Sequence changes in a minibinder against a hydrogenase maturation protease

The target was the hydrogenase maturation protease of Armatimonadetes bacterium RBG_16_67_12.

Target sequence: MPTQREILIVAVGNDLLGDDAVGVVAGLALKAEGLPVEISVRSGLALLDHIEGVGKVLLIDSQTTGGAPGEIEEFVLTPSVVRSPSPHYLGYGEALAVGRAVGLDLPDEIRVLAVERTGATNIGAGLSDSVRAALPALIHRARDIVRGWSRHEVAA

Starting binder sequence: GPFEFIDRLIRRLGGEPRRYFRDVRRFLAKLERRGLTERQLAAVAERLARFASRMFHIPLEEEIEELARQ

In silico complex, binder last:
Amino acid sequence: MPTQREILIVAVGNDLLGDDAVGVVAGLALKAEGLPVEISVRSGLALLDHIEGVGKVLLIDSQTTGGAPGEIEEFVLTPSVVRSPSPHYLGYGEALAVGRAVGLDLPDEIRVLAVERTGATNIGAGLSDSVRAALPALIHRARDIVRGWSRHEVAA
Amino acid sequence: GPFEFIDRLIRRLGGEPRRYFRDVRRFLAKLERRGLTERQLAAVAERLARFASRMFHIPLEEEIEELARQ
């Protein structure tokens, strides 16, 4: 009998597009700590390639919902959730719904950490001050989520 | 069939919609290798195209209806 379920962090973003890189920056830091991280510059259906066969997934991404830049939102992804006008989240929900409808082995839980950014995207600009300032809290929360999941996997 | 339908959309559309339908094509090929029938693949293609029509605000009704009739 397998002794544990697989846990994965999927860091979403494009490190050439300013604040859209925040998930990637956080993900690389978490990967350097030895956590299981995959980087994705694609969203929507490409998410399924990363998460099929994984028990629990944490997505780290950015969003533009009109909130304060650097603000971190945490939520559970469901097929019917319309949490944000961002194309990323509309694509995630639909991809999940389709994947389940066709019988893919998809995670029991997909949790999202999303950092608010401005809509401005400047090639090569790096993170804005407000988004960069969110990195310690973002990384700390991501680590805590994964560690909590790992304690359940070991105890089982 | 569903691949020909998606290929026509890829040729016709540009930018983010084209990229989306390239991902759809890759996904359909994966499902085909897992044994989904052409009818099942067409149903998936239709669903994903309807979503794209809403998401990108592009009219795809005629193309979707043509696929559904097959």

All structures and effects described here were predicted by computation, and none was measured experimentally.

The first mutant changed binder glutamine 40 to arginine and leucine 48 to asparagine, both in helix 3. Gln40 had no stable partner on the target, while Leu48 rested against target Leu45 and Val98. The result was a large predicted loss against the starting design, which remained the reference, meaning the best design so far. The mutant could not be placed reliably on the target. A polar amide probably suited this hydrophobic patch poorly, although the two changes were not tested separately.

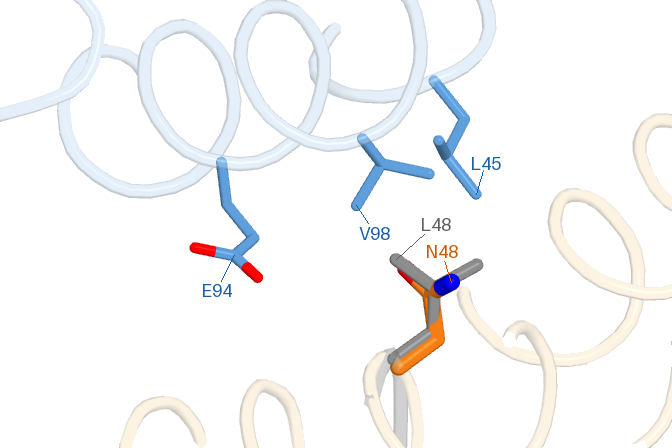
Binder leucine 48 (old side chain, gray) to asparagine (new side chain, orange), overlaid on the reference pose near target Leu45, Glu94 and Val98 (blue). In every panel, a dashed line is a polar contact in that particular model; the text follows the consensus of the predictions, so the two can differ.

Binder phenylalanine 27, in helix 2, was changed to aspartate. Its ring had lain against target Leu45, Leu48 and Val98. The change was strongly disfavored by the calculation, and no dependable binding mode emerged. The likely cost was twofold: the broad nonpolar surface of the ring was gone, and a carboxylate is hard to bury among aliphatic side chains.

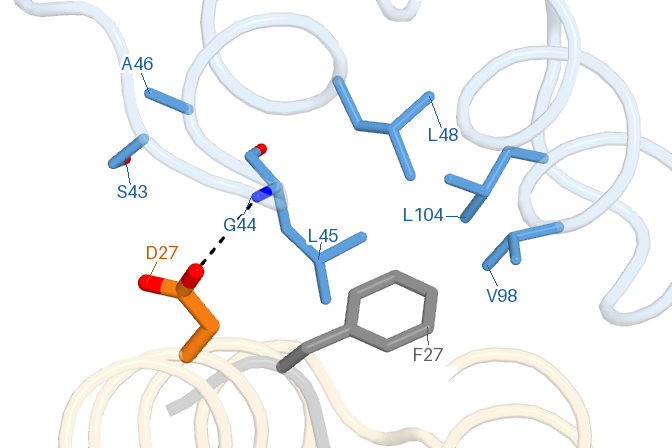
Binder phenylalanine 27 to aspartate, with target Leu45, Leu48, Val98 and Leu104.

Next, binder glutamate 16 was changed to phenylalanine and leucine 48 to alanine. Glu16, in helix 2, made no lasting target contact, whereas Leu48 touched target Leu45 and Val98. Predicted affinity decreased. The bound arrangement was uncertain, but alanine may have been too short to fill the space left by leucine.

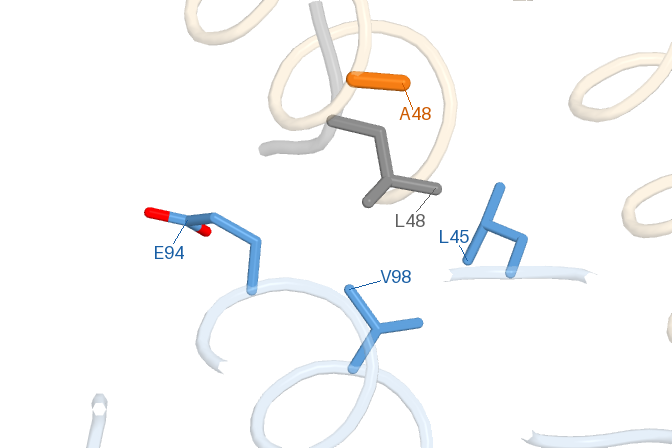
Binder leucine 48 to alanine, with target Leu45, Glu94 and Val98.

A mutant in binder helix 3 changed arginine 47 to phenylalanine and phenylalanine 51 to lysine. Arg47 had formed a salt bridge with target Glu94 and leaned on Val98, and Phe51 had covered target Leu90, Gly91 and Glu94. The pair was predicted to destabilize the complex greatly, and new contacts could not be assigned. Although the helix still carried a positive charge and a ring, each probably needed to be in its original place.

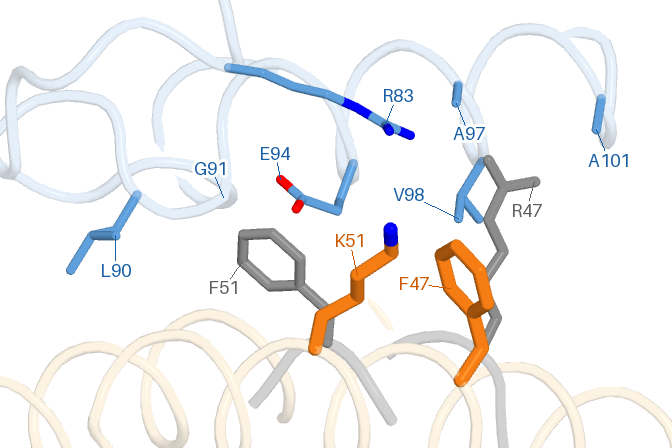
Binder arginine 47 to phenylalanine and phenylalanine 51 to lysine, with target Leu90, Gly91, Glu94 and Val98.

Binder phenylalanine 27 to asparagine was combined with phenylalanine 51 to tyrosine. The former ring had contacted target Leu45, Leu48 and Val98, and the latter target Leu90, Gly91 and Glu94. This was computed to be highly unfavorable, with no trustworthy model of the complex. Lost hydrophobic packing at position 27 could account for the result, so the effect of the tyrosine hydroxyl remained unknown.

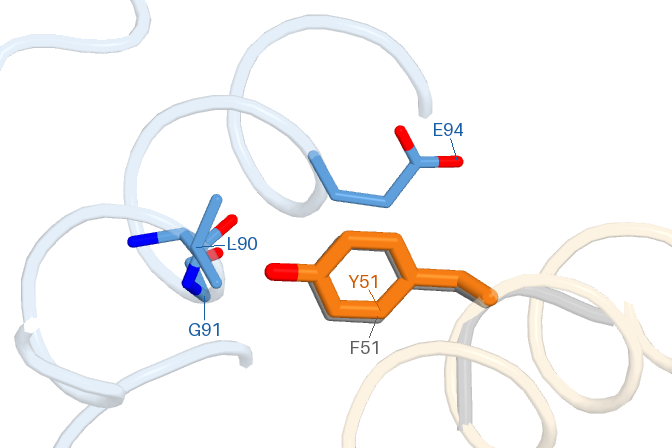
Binder phenylalanine 51 to tyrosine, overlaid on the reference pose near target Leu90, Gly91 and Glu94.

In binder helix 2, lysine 30 was changed to glutamate and arginine 34 to isoleucine. Lys30 had made salt bridges with target Asp49 and Glu52, and Arg34 with target Glu52. A large predicted loss followed, and the binder's position was unresolved. The changes removed the positive partners of an acidic patch and introduced a negative charge that it would probably repel.

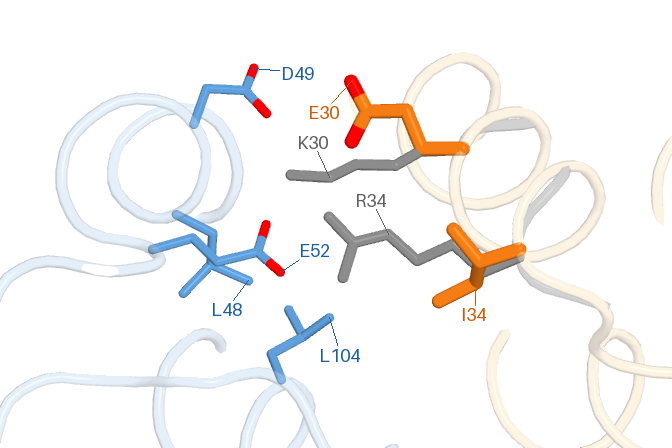
Binder lysine 30 to glutamate and arginine 34 to isoleucine, overlaid on the reference pose near target Leu48, Asp49, Glu52 and Leu104.

Another mutant changed binder arginine 26 to lysine and arginine 47 to phenylalanine. Arg26, in helix 2, had no consistent contact, while Arg47 engaged target Glu94 and Val98. Predicted affinity decreased sharply, and the calculation settled on no clear complex. Since lysine preserved the charge at position 26, losing the salt bridge to target Glu94 was the more plausible cause.

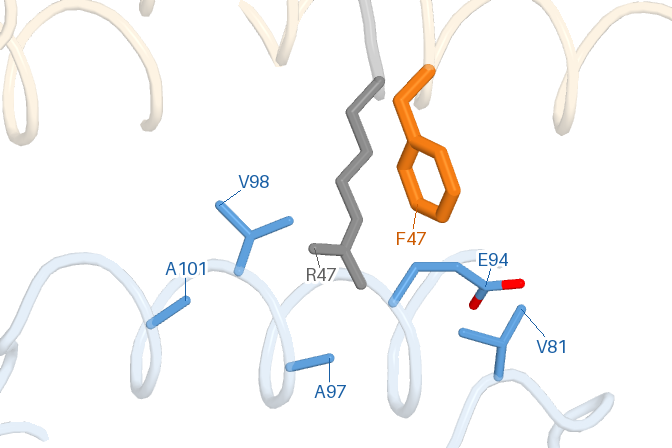
Binder arginine 47 to phenylalanine, with target Glu94, Ala97, Val98 and Ala101.

Binder arginine 47 was then changed to threonine, along with leucine 48 to tyrosine. Both old residues had touched target Val98, with Arg47 also reaching target Glu94 and Leu48 reaching target Leu45. The mutant was heavily disfavored by the calculation. Its contacts were indeterminate, but threonine cannot form a salt bridge, and tyrosine may have been too bulky or polar for the leucine site.

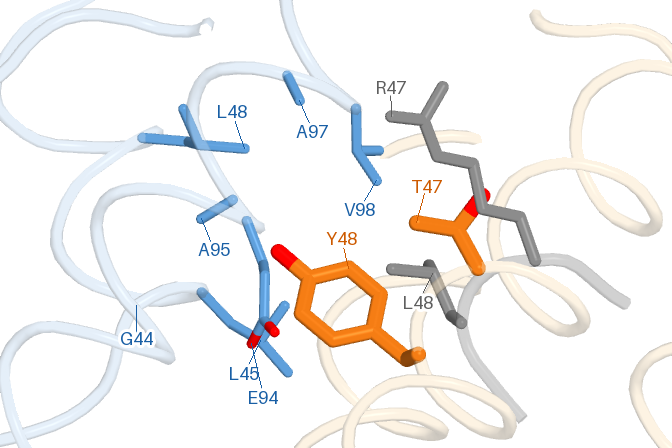
Binder leucine 48 to tyrosine and arginine 47 to threonine, with target Leu45, Glu94, Ala95 and Val98.

Binder lysine 30 to glutamate was paired with leucine 48 to isoleucine. Lys30 had bridged to target Asp49 and Glu52, and Leu48 had sat against target Leu45 and Val98. The combination was computed to be very unfavorable and gave no reliable geometry. Charge repulsion was again a likely cause, leaving it unclear whether isoleucine alone would have been tolerated.

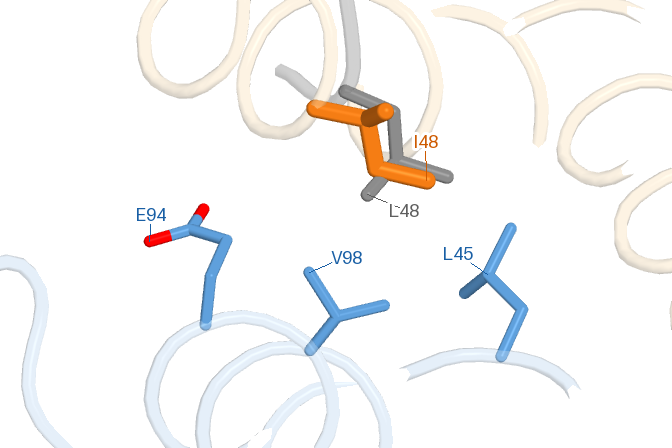
Binder leucine 48 to isoleucine, with target Leu45, Glu94 and Val98.

Binder lysine 30, the partner of target Asp49 and Glu52, was changed to glutamine on its own. This gave a predicted loss, and the binding mode was uncertain. Glutamine is polar but neutral, so the result suggested that the positive charge itself mattered. The loss was smaller than for the two double mutants carrying glutamate here, as an electrostatic explanation would imply.

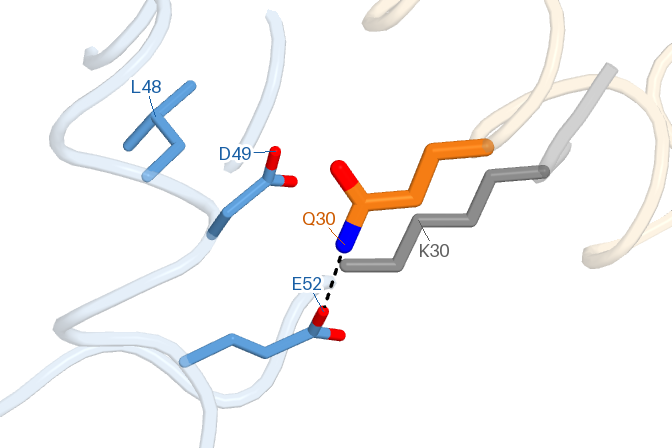
Binder lysine 30 to glutamine, with target Leu48, Asp49 and Glu52.

The following mutant changed binder glutamate 16 to glutamine and phenylalanine 27 to isoleucine. Glu16 had no regular partner, and Phe27 lay on target Leu45, Leu48 and Val98. The changes were predicted to destabilize the complex, and no clear placement was found. The loss was milder than in the mutants with aspartate or asparagine at position 27, suggesting that a smaller hydrophobic side chain could partly stand in for the ring.

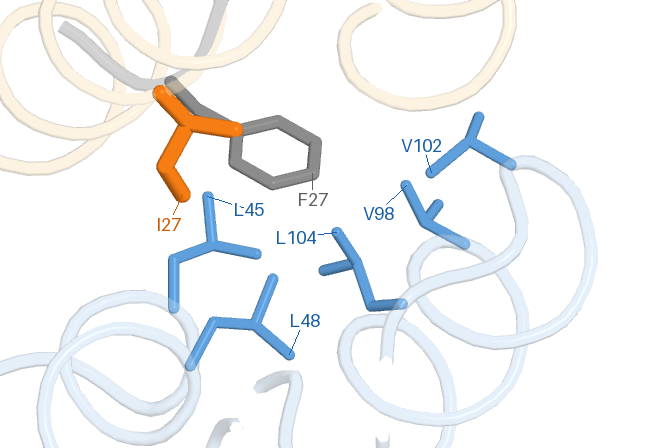
Binder phenylalanine 27 to isoleucine, with target Leu45, Leu48, Val98, Val102 and Leu104.

Binder glycine 14, in a loop, was changed to proline, together with glutamine 40 to arginine. Neither old residue had a persistent target contact. The mutant was favored by the calculation and became the reference, so both changes were carried forward. Pro14 made no stable contact, and Arg40 only grazed target Ala101 and Val102, so the contacts explained little. Proline may have stiffened the loop, but neither change could be credited alone. The result also pointed to Asn48 as the main problem in the first mutant, which had shared Arg40.

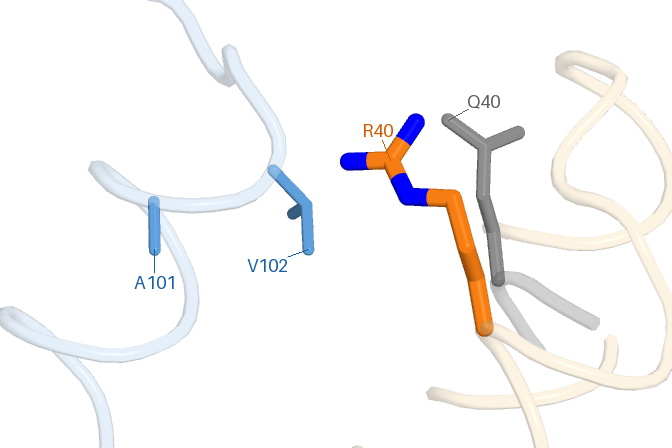
Binder glutamine 40 to arginine, with target Ala101 and Val102.

On this background, binder phenylalanine 56 was changed to tyrosine. This helix 3 residue had rested on target Leu90. Predicted affinity increased, and the mutant became the reference. Tyr56 kept no regular contact with the target, so the contacts did not explain the gain. A hydroxyl may simply have suited a partly exposed position.

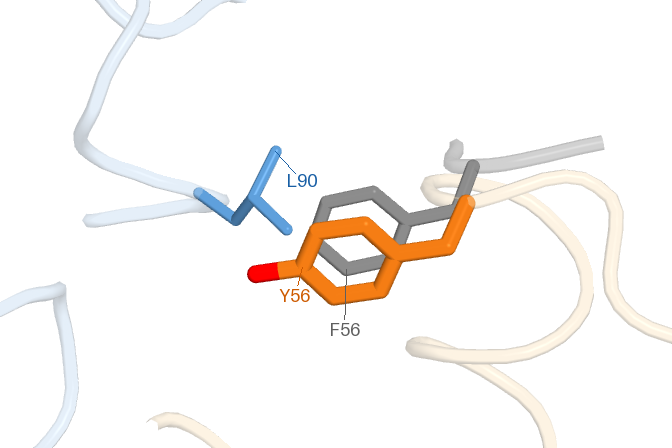
Binder phenylalanine 56 to tyrosine, with target Leu90.

Binder phenylalanine 27 to tyrosine was tried with leucine 48 to glutamate. In the reference, both old residues touched target Leu45 and Val98, and Phe27 also reached target Leu48 and Leu104. The predicted loss was large, and the mutant could not be positioned with confidence. Both changes brought polar groups to the hydrophobic patch. The charged glutamate was probably the more costly, though its effect was not isolated.

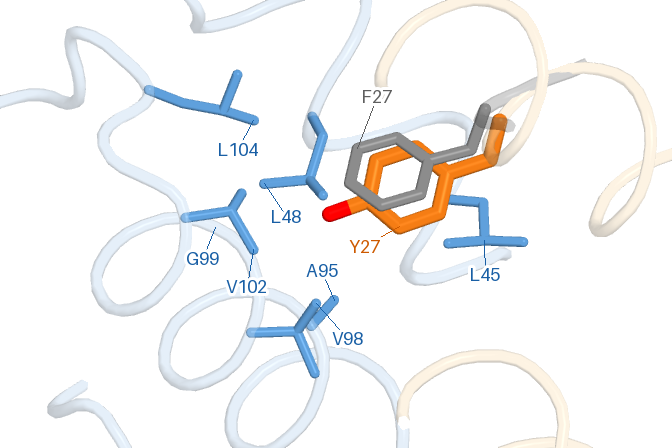
Binder phenylalanine 27 to tyrosine, with target Leu45, Leu48, Val98 and Leu104.

Binder arginine 19 was changed to leucine and leucine 36 to phenylalanine. Arg19, in helix 2, had no settled contact, and Leu36, in a loop, touched target Val102. The pair was computed to be favorable, and both changes entered the reference. Leu19 now lay against target Arg42, while Phe36 retained the contact with target Val102. Leucine may have relieved repulsion between the arginines, and the ring may have covered the valine more fully. Either or both could have produced the gain.

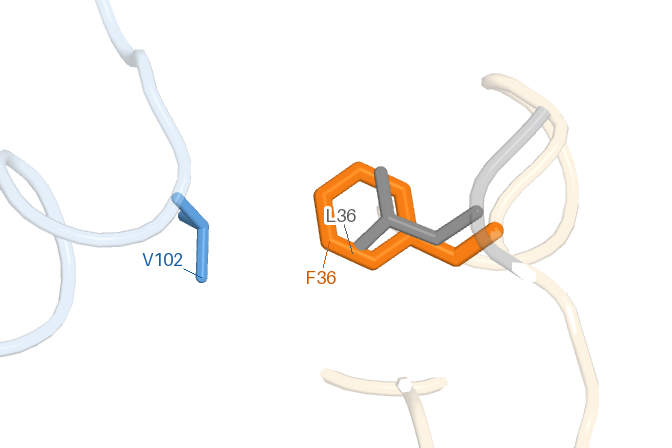
Binder leucine 36 to phenylalanine, with target Val102.

Binder leucine 48, still against target Leu45 and Val98, was changed to phenylalanine alone. Predicted affinity decreased greatly. Phe48 kept those partners and added target Glu94 and Ala95. Elsewhere, binder Asp23 gained contact with target Leu45, and binder Leu19 lost its contact with target Arg42. The larger ring probably crowded the site and shifted the binder, so that touching more residues did not mean a better fit.

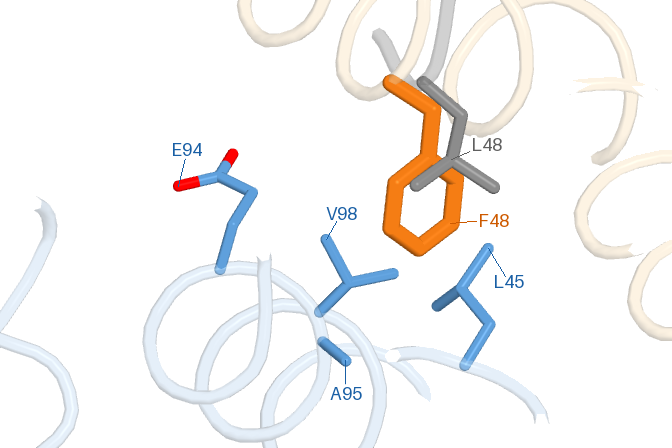
Binder leucine 48 to phenylalanine, with target Leu45, Glu94, Ala95 and Val98.

Binder aspartate 23 to tyrosine was combined with phenylalanine 51 to histidine. Asp23, in helix 2, had formed a salt bridge with target Arg42, and Phe51 had covered target Leu90, Gly91 and Glu94. The mutant was strongly disfavored by the calculation. Tyr23 touched target Val41, Leu45 and Ala46, His51 retained only target Leu90, and binder Leu19 no longer reached target Arg42. The new tyrosine packing apparently did not offset the missing salt bridge and the smaller, more polar ring at position 51.

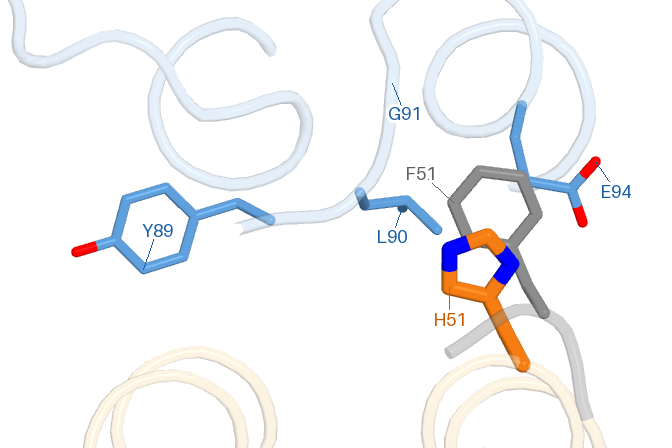
Binder phenylalanine 51 to histidine, with target Tyr89, Leu90, Gly91 and Glu94.

The best design overall carried glycine 14 to proline, arginine 19 to leucine, leucine 36 to phenylalanine, glutamine 40 to arginine and phenylalanine 56 to tyrosine. It showed a large predicted gain over the starting design, and its interface was modelled with confidence.

Final binder sequence: GPFEFIDRLIRRLPGEPRLYFRDVRRFLAKLERRGFTERRLAAVAERLARFASRMYHIPLEEEIEELARQ

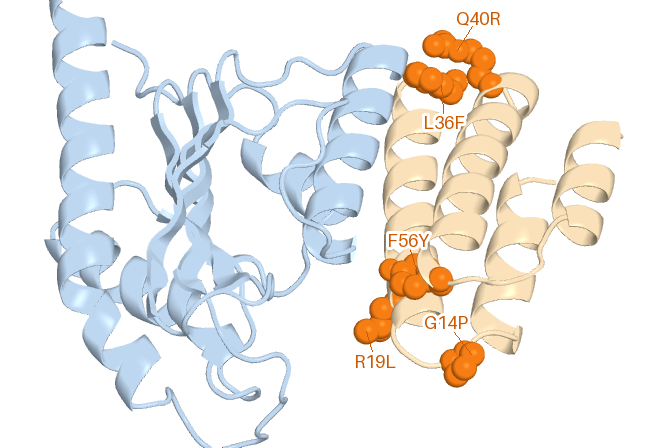
The final complex, with the target in pale blue, the binder in pale orange and the side chains that differ from the start as orange spheres.

The predictions favored a binder that covered the hydrophobic patch around target Leu45, Leu48 and Val98 with nonpolar side chains of matching size, chiefly phenylalanine at binder position 27 and leucine at 48, with Val24 alongside. In the final model, binder Phe51 and Met55 extended this surface over target Leu90, and binder Leu31 and Phe36 over target Val102. Complementary charges surrounded it: binder Arg26, Lys30 and Arg34 faced the acidic patch of target Asp49 and Glu52, binder Arg47 paired with target Glu94, and binder Asp23 paired with target Arg42, which binder Leu19 also touched.

The predictions disfavored mutants with polar or smaller residues at binder positions 27, 48 and 51, an aromatic ring at 48, or a lost or reversed charge at 23, 30, 34 or 47. Single changes supported this directly at 27, 30 and 48, while the rest was inferred from double mutants. The predicted gains came from keeping the central packing and salt bridges intact while changing residues at the edge of the interface or beyond it.